# Side-chain swaps in a minibinder against a phage hydrolase-fold protein

The target is an AB hydrolase-1 domain-containing protein from an uncultured Caudovirales phage: MLLVYIHGASATSESFNYIRQHFTEYENIVINYDSRNGFEKNLADMRYQLNKYHSIFFICHSLGGIYALHLADELKDKVIGAVTLSTPYGGAEVADVAKYFLPYSRLLKDIGPSSWAMRHAASIHIPHKWINIVTTKGSSPWVPQPNDGVVTIASQKTRADIMELIELDYNHYEIVLSDQVVGIIRDRILSSP

The starting binder has 63 residues: MPFFFDFDLTKKEKKEFLKDFEKAFKIYLKLVKKGKLSNDEAEKIFFKMMKIYSMVRFNYENQ

Predicted complex (target, then binder):
């Protein structure tokens, strides 16, 4: 089993420093990418890097889970499961407001609900147990619906058709420091074929 | 992060920080509209500001 860590928007591989210290018995790849380079370019780079591996298990935060779902569709049986944290499978509503102020941002175009990245991900079906950990604590003056401080709870629940949803009382960013997340990942890995 | 959200600020100070941050964000948006920041600078600052605001607001509401 190869653990593949994919961080979220405007973050680094350091997002997983706490979680990955609990899984040192597994071979791992910690993806580091610039979320501003464009979704399709980053996806192609990740696919090229991962195409030679098998038994891939994704551990992803936020936007990283969208990359993982696309990769699972492209890499087929090479991917055996995932735990994603706060991933907005319905898109990030903050992008709808921010795009009027930052019209040249490739990242904001990629994370909005109507983006190709989100719309194409919505059509993906996978045969494996996929978990999205739904973060439920937070508020934002820019997001009127229930949210985790960044994305709505509804967006995180969009793919209940193919995913197990586990709600945890954390904000969008603090979730990567959760001992409960470590426990969920361990249980899911131990239940893998 | 646990230190930023634990005990370095009182509940009142967190509330004042959030108000001041919202004012600073409005100023930031004006600078972006006036072209005073490069696209890269504006984008980096936007996401950093969103992250900081979200973490402080979460901590304030869970006091």
């Amino acid at each position: 089993m190869l653990l593949v860590y994919i961080h979220g928007a405007s973050a680094t591989s350091e997002s997983f420093n706490y979680i990955r210290q609990h899984f040192t018995e597994y071979e791992n790849i910690v993806i580091n990418y610039d979320s501003r380079n464009g979704f399709e370019k980053n996806l192609a780079d990740m696919r090229y890097q991962l195409n030679k591996y098998h038994s891939i298990f994704f551990i992803c935060h936020s936007l990283g889970g969208i990359y993982a779902l696309h990769l699972a569709d492209e890499l087929k049986d090479k991917v055996i499961g995932a735990v994603t944290l706060s991933t907005p499978y319905g898109g990030a509503e903050v992008a709808d407001v921010a795009k009027y102020f930052l019209p040249y941002s490739r990242l904001l175009k990629d994370i909005g609900p109507s983006s190709w990245a989100m719309r194409h991900a919505a059509s993906i079906h996978i045969p494996h147990k996929w978990i999205n950990i739904v973060t439920t604590k937070g508020s934002s003056p820019w997001v009127p619906q229930p949210n985790d401080g960044v994305v709505t709870i509804a967006s995180q629940k969009t793919r209940a058709d193919i995913m197990e949803l586990i709600e945890l009382d954390y904000n969008h960013y603090e979730i990567v420091l959760s001992d409960q997340v470590v426990g969920i990942i361990r249980d899911r890995i131990l239940s893998s074929p | 992060m646990p230190f930023f959200f634990d005990f370095d600020l009182t509940k009142k100070e967190k509330k004042e920080f959030l108000k001041d941050f919202e004012k600073a964000f409005k100023i930031y948006l004006k600078l972006v509209k006036k072209g005073k920041l490069s696209n890269d600078e504006a984008e980096k600052i936007f996401f950093k500001m969103m992250k900081i605001y979200s973490m402080v607001r979460f901590n304030y509401e869970n006091q």

The binder's second helix runs along the site, from target R36 and the hydrophobic V94, L102 and L107, past W142, to N171, Y173 and E174. Its first helix meets target F101 and W142. All structures and binding effects here are computed, and none has been measured. Each variant is built on and compared with the reference, the best design so far. Swaps always name binder residues.

## 1. F25Y

Binder F25, in the first helix, rests against target W142. Can F25Y be regarded as beneficial for predicted binding?

Yes, greatly so, and it becomes the reference. Y25 keeps the W142 contact, adds a hydrogen bond to it and reaches target F101, as do binder Y28 and F46. Although a few contacts elsewhere disappear, tyrosine probably suits this spot by combining an aromatic ring with a hydrogen-bonding hydroxyl.

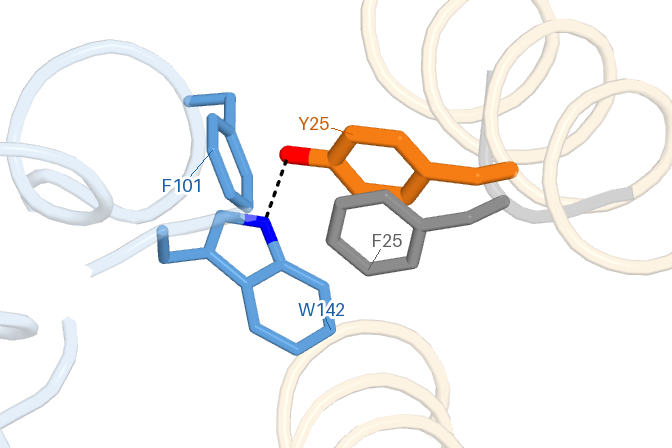
F25Y beside target F101 and W142, with the old side chain gray, the new one orange and target residues blue. Throughout, dashed lines are the polar contacts of just the one model drawn; the description keeps to bonds found in a majority of the models.

## 2. E43I+S54V

In the second helix, E43 touches target R36 and hydrogen-bonds to S105, while S54 lies against target G149 and Y173 and hydrogen-bonds to N171. Is E43I+S54V a predicted upgrade?

No, a downgrade. I43 touches target R36 and L108, and V54 stays among the same neighbors, but both hydrogen bonds vanish. Losing the acid beside R36 or crowding position 54 could be responsible.

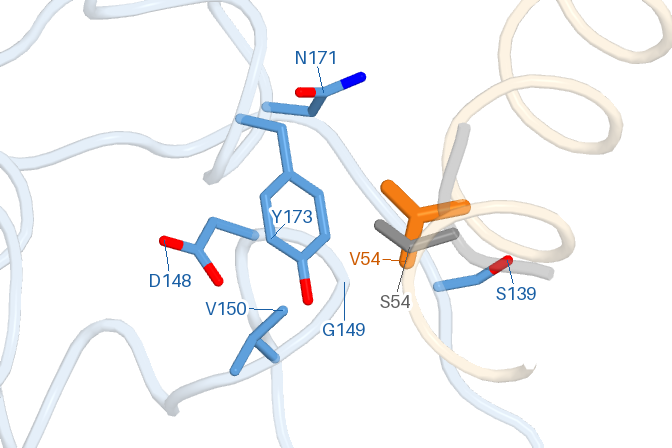
S54V with target G149, N171, Y173 and nearby residues.

## 3. F46L+Y53H

Binder F46 covers target V94, A98, F101, L102 and W142, and Y53 leans on target P141. Where does F46L+Y53H fall in the predictions: stronger binder, weaker binder or no change?

It is predicted to be a much weaker binder. No reliable binding arrangement emerges, so there are no new contacts to inspect. Leucine may be too small for the hydrophobic patch, though histidine could share the blame.

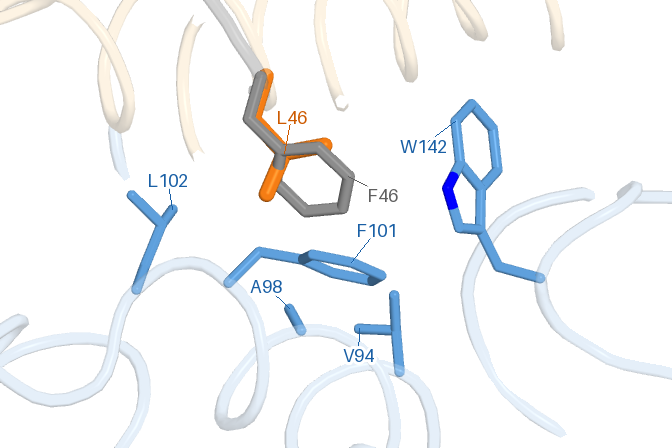
F46L with target V94, A98, F101, L102 and W142.

## 4. F3Y+S54L

F3, in the binder's N-terminal loop, has no lasting target contact, while S54 sits by target G149, N171 and Y173. Would F3Y+S54L be expected to raise or lower binding?

Lower it sharply, most likely. The binder cannot be placed with confidence. Leucine plausibly overfills the space around serine, although F3Y is not tested separately.

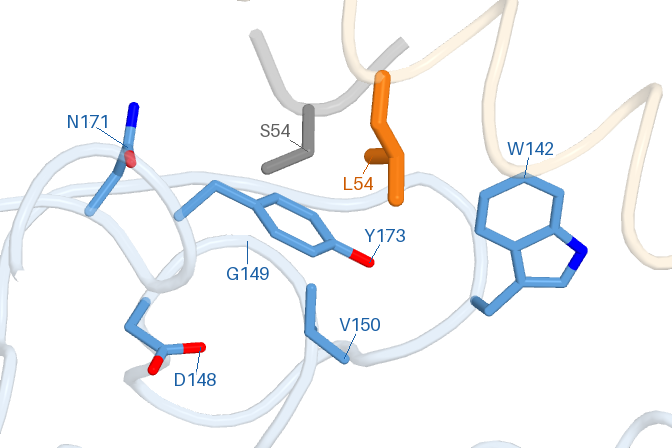
S54L with target W142, G149, N171, Y173 and nearby residues.

## 5. F47Y+M55Q+N62L

Along the second helix, F47 nestles against target S10, L107, L108 and I111, M55 meets target Y173, and N62 grazes target K137. Does F47Y+M55Q+N62L weaken predicted binding?

Yes, severely, leaving no trustworthy complex. The swaps at 47 and 55 both put polar groups into hydrophobic contacts, a possible cost, but none of the three can be singled out.

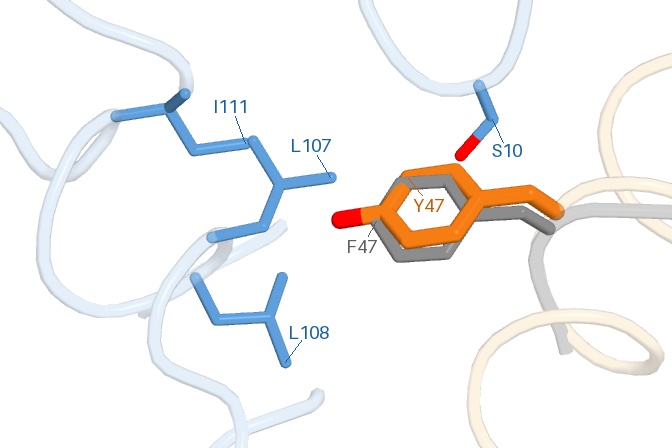
F47Y with target S10, L107, L108 and I111.

## 6. F3P+F58Y

Binder F3 makes no regular contact, whereas F58, late in the second helix, touches target K137, N171 and E174. Is F3P+F58Y predicted to bind less well than the reference?

No, better binding is predicted, and both swaps are carried forward. Y58 adds target Y170 to its contacts, P3 brushes target E174, and binder F4 reaches target L177. Proline may steady the loop, and tyrosine may suit the polar surroundings; either could explain the gain.

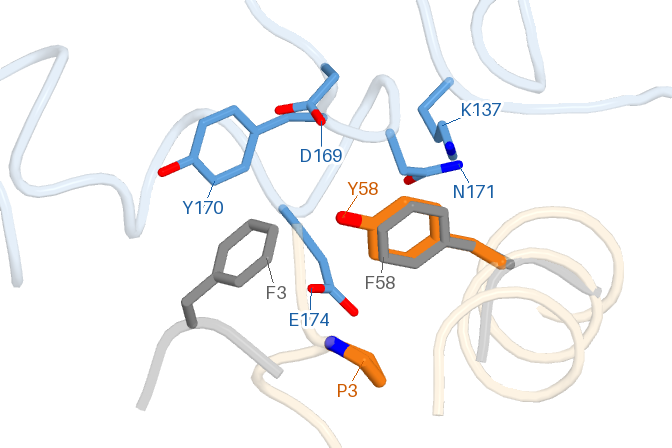
F3P and F58Y with target K137, D169, Y170, N171 and E174.

## 7. M1T+N39M+F46L

Binder M1 touches target D169 and Y170, and its backbone hydrogen-bonds to D169. N39, in the second helix, meets target Y104, and F46 spans the hydrophobic patch. Can M1T+N39M+F46L be considered beneficial in the model?

No, it is detrimental. M39 adds target L102 and S105, but T1 loses its hold, and L46 retains only target F101 and W142. The S54 hydrogen bond to target N171 also goes. These losses apparently outweigh the additions.

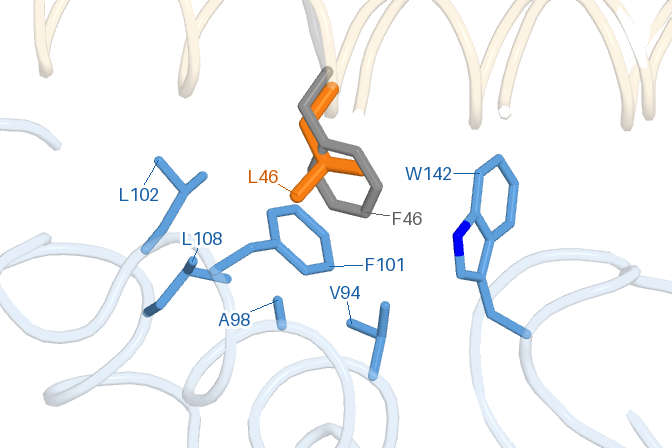
F46L with target V94, A98, F101, L102, L108 and W142.

## 8. M1V+F47M+Y53H

Binder M1 holds target D169 and Y170, F47 meets target S10, L107, L108 and I111, and Y53 meets target P141. Is M1V+F47M+Y53H a predicted upgrade?

No, more of a sidegrade, and the reference stays. V1 keeps target Y170 and a backbone hydrogen bond to D169, M47 keeps S10 and L107, and H53 keeps P141. Binder F46 picks up target L108, perhaps compensating. Histidine's apparent tolerance here points toward F46L as the problem in variant 3.

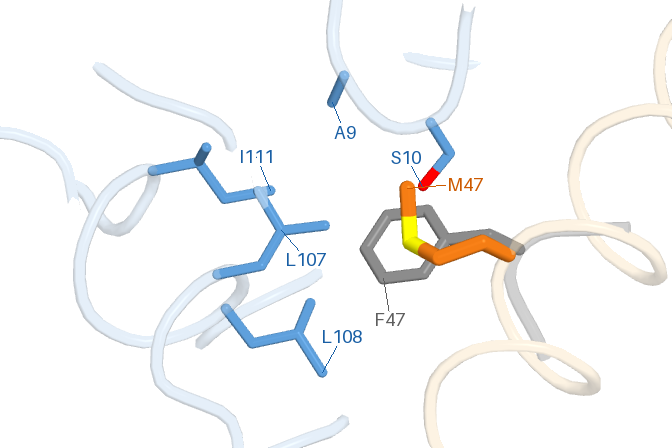
F47M with target A9, S10, L107, L108 and I111.

## 9. S54N

Binder S54 fits against target G149 and Y173 while hydrogen-bonding to N171. In which bin does S54N belong: stronger, weaker or unchanged predicted binding?

Much weaker. N54 still bonds to target N171 and even adds a hydrogen bond to the G149 backbone. However, binder F47, M55 and Y58 lose contact with target I111, Y173 and Y170, respectively. The larger side chain probably disturbs how the helix sits, consistent with the valine and leucine variants.

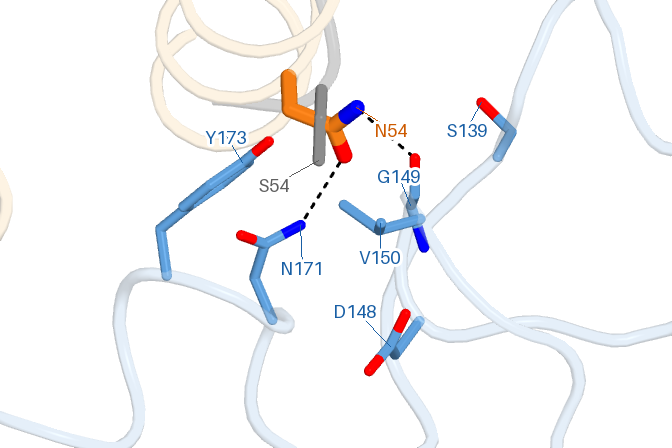
S54N with target G149, N171, Y173 and nearby residues.

## 10. F5I+S54A+E61D

F5, in the binder's N-terminal loop, skims target E174. S54 hydrogen-bonds to target N171, and E61, near the second helix's end, skims target S139. Would F5I+S54A+E61D be expected to raise or lower binding?

Raise it, most likely, and all three swaps enter the reference. I5 lies against target E174 and L177, with a backbone hydrogen bond to E174. A54 keeps target G149 and Y173 and bonds to N171 through its backbone, while D61 has no lasting contact. Credit cannot be divided, but smallness appears to matter more than a hydroxyl at 54.

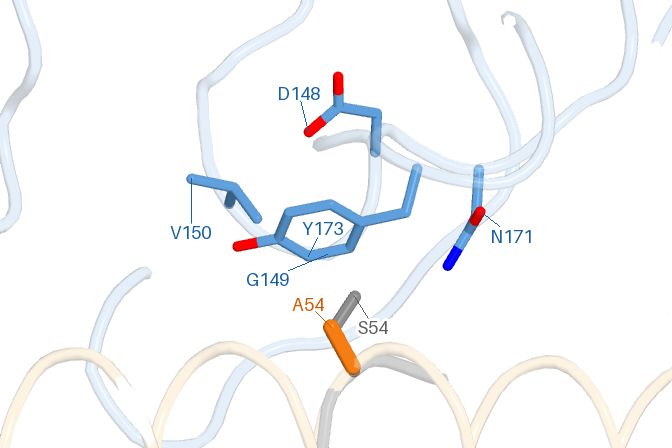
S54A with target D148, G149, V150, N171 and Y173.

## 11. K14M+M55E

K14, in the first helix, makes no consistent target contact, and M55 rests on target Y173. Does K14M+M55E weaken predicted binding?

Yes, it does. M14 remains uninvolved. E55 still touches target Y173 but brings its negative charge near E174, and binder M1 loses target D169. Charge repulsion is a plausible contributor.

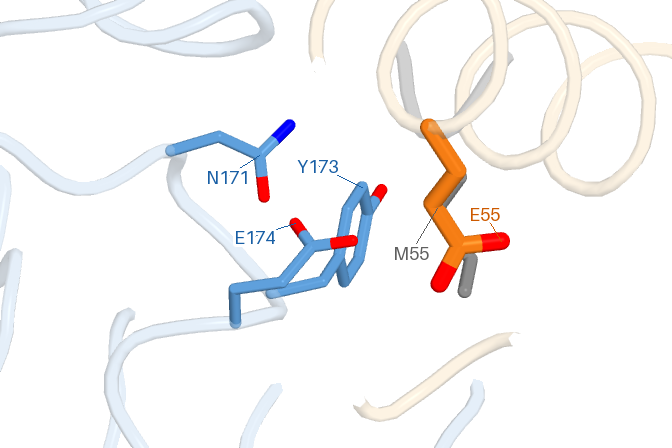
M55E with target N171, Y173 and E174.

## 12. M1K+Q63L

At the binder's two ends, M1 engages target D169 and Y170, while Q63 has no lasting contact. Would M1K+Q63L be expected to bind less well than the reference?

Yes, weaker binding is predicted. Neither new residue settles on the target, and binder F4 loses a backbone hydrogen bond to target E174. Although lysine could in principle pair with D169, the loop seems better anchored by a hydrophobic first residue.

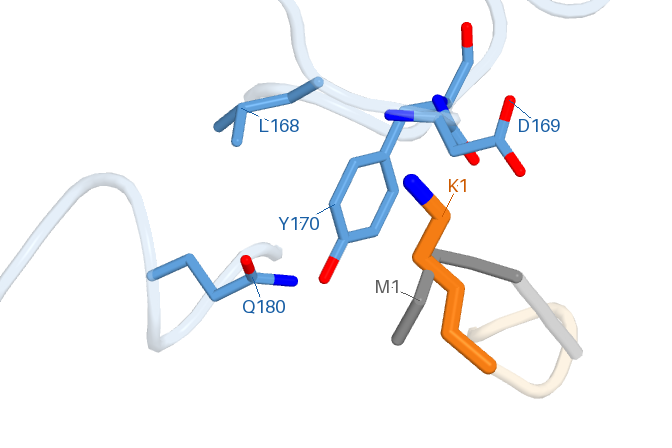
M1K with target L168, D169, Y170 and Q180.

## 13. V32I+F46M+Y58K

V32, in the first helix, touches target F101. F46 fills the hydrophobic patch, and Y58 contacts target K137, Y170, N171 and E174. Can V32I+F46M+Y58K be regarded as beneficial for predicted binding?

No, it is highly detrimental, and no dependable complex is found. Two well-connected aromatic rings go at once, and lysine could be repelled by target K137. Individual contributions remain unknown.

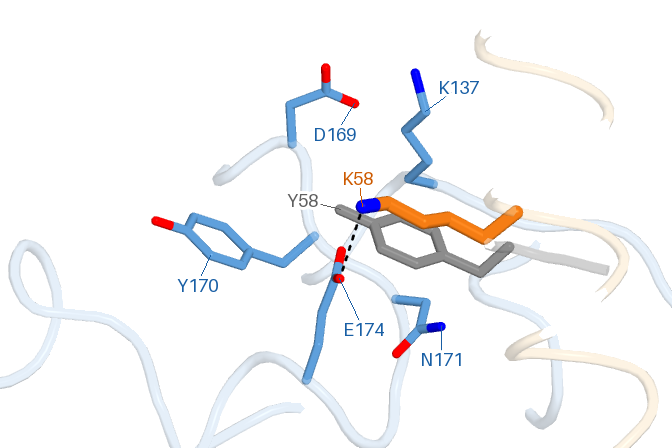
Y58K with target K137, D169, Y170, N171 and E174.

## 14. E22K+M55E

E22, in the first helix, has no regular target partner, while M55 lies against target Y173. Is E22K+M55E an upgrade in the model?

No, a downgrade. K22 finds no partner either, E55 only grazes target N171 and Y173, and binder M1 again loses target D169. The resemblance to variant 11 suggests that the shared swap is responsible.

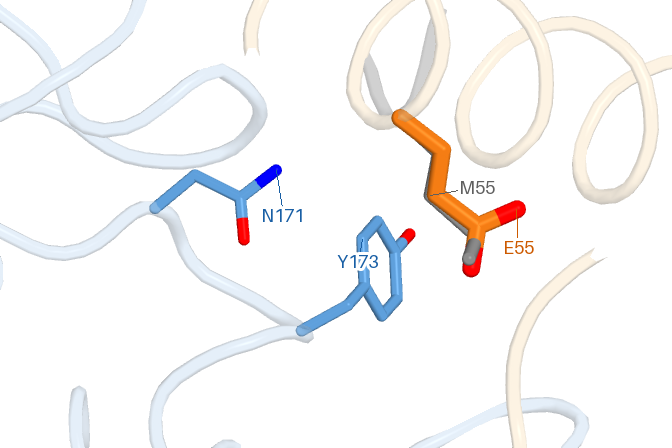
M55E with target N171 and Y173.

## 15. M55E

Binder M55 offers an uncharged side chain to the ring of target Y173. Is M55E alone predicted to give a stronger binder, a weaker binder or no change?

A weaker binder is predicted, so this swap suffices for a loss. E55 touches target Y173 and sits near E174. Binder M1 loses target D169 once more, and a new hydrogen bond from binder N62 to target K137 does not compensate. An acid probably suits this aromatic and acidic surface poorly, though the contacts do not explain why M1 lets go.

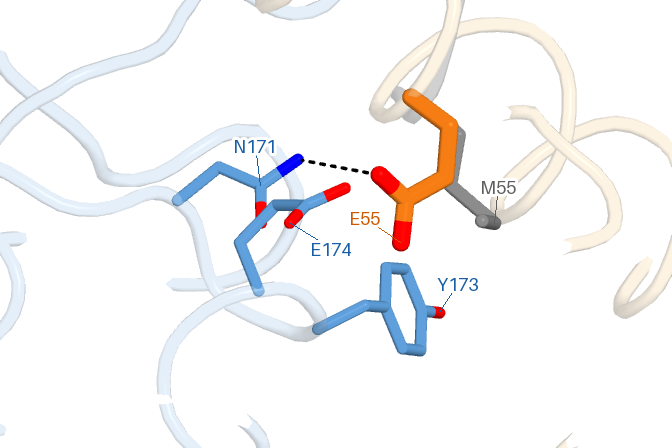
M55E with target N171, Y173 and E174.

## 16. K33F

K33, in the first helix, has no lasting target contact in the reference. Would K33F be expected to raise or lower binding?

Neither; it would likely leave predicted binding unchanged, and the reference stays. F33 reaches target Y100 and F101. The added contact may be redundant, since binder Y25, Y28, L29, V32 and F46 already surround F101.

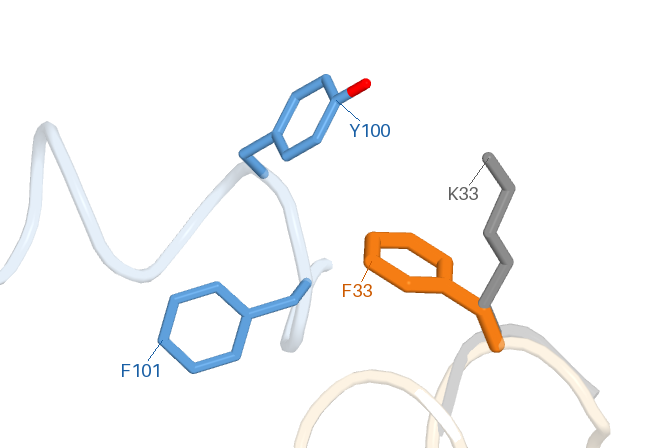
K33F with target Y100 and F101.

## What the target favors

The best design is variant 10, which carries F3P+F5I+F25Y+S54A+F58Y+E61D. It is predicted to bind far better than the starting design, with a confidently modelled interface.

Its sequence is: MPPFIDFDLTKKEKKEFLKDFEKAYKIYLKLVKKGKLSNDEAEKIFFKMMKIYAMVRYNYDNQ

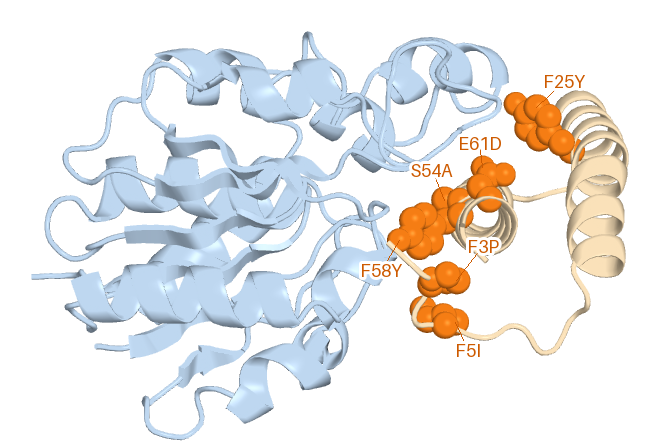
The final complex, with the target pale blue, the binder pale orange and side chains that differ from the start as orange spheres.

The predictions favor a hydrophobic center, with binder F46 across target V94, A98, F101, L102 and W142, and M50 beside it. Tyrosine at 25, hydrogen-bonded to target W142, is the one gain traced to a single swap. Position 47 appears to need a nonpolar side chain near target L107, with methionine tolerated in one combination.

Near target N171 and Y173, the predictions favor a very small residue at 54, alanine or serine, with methionine at 55 and an aromatic ring at 58. At the edges, hydrophobic binder residues 1, 4 and 5 lie along target Y170, E174 and L177, supported by backbone hydrogen bonds to D169 and E174. Binder D40 and E43 supply acids beside target R36.

The clearest things to avoid are asparagine at 54 and glutamate at 55. Evidence from combined swaps also argues against other larger residues at 54, losing the ring at 46, and threonine or lysine at 1. An extra contact or hydrogen bond does not by itself ensure better predicted binding.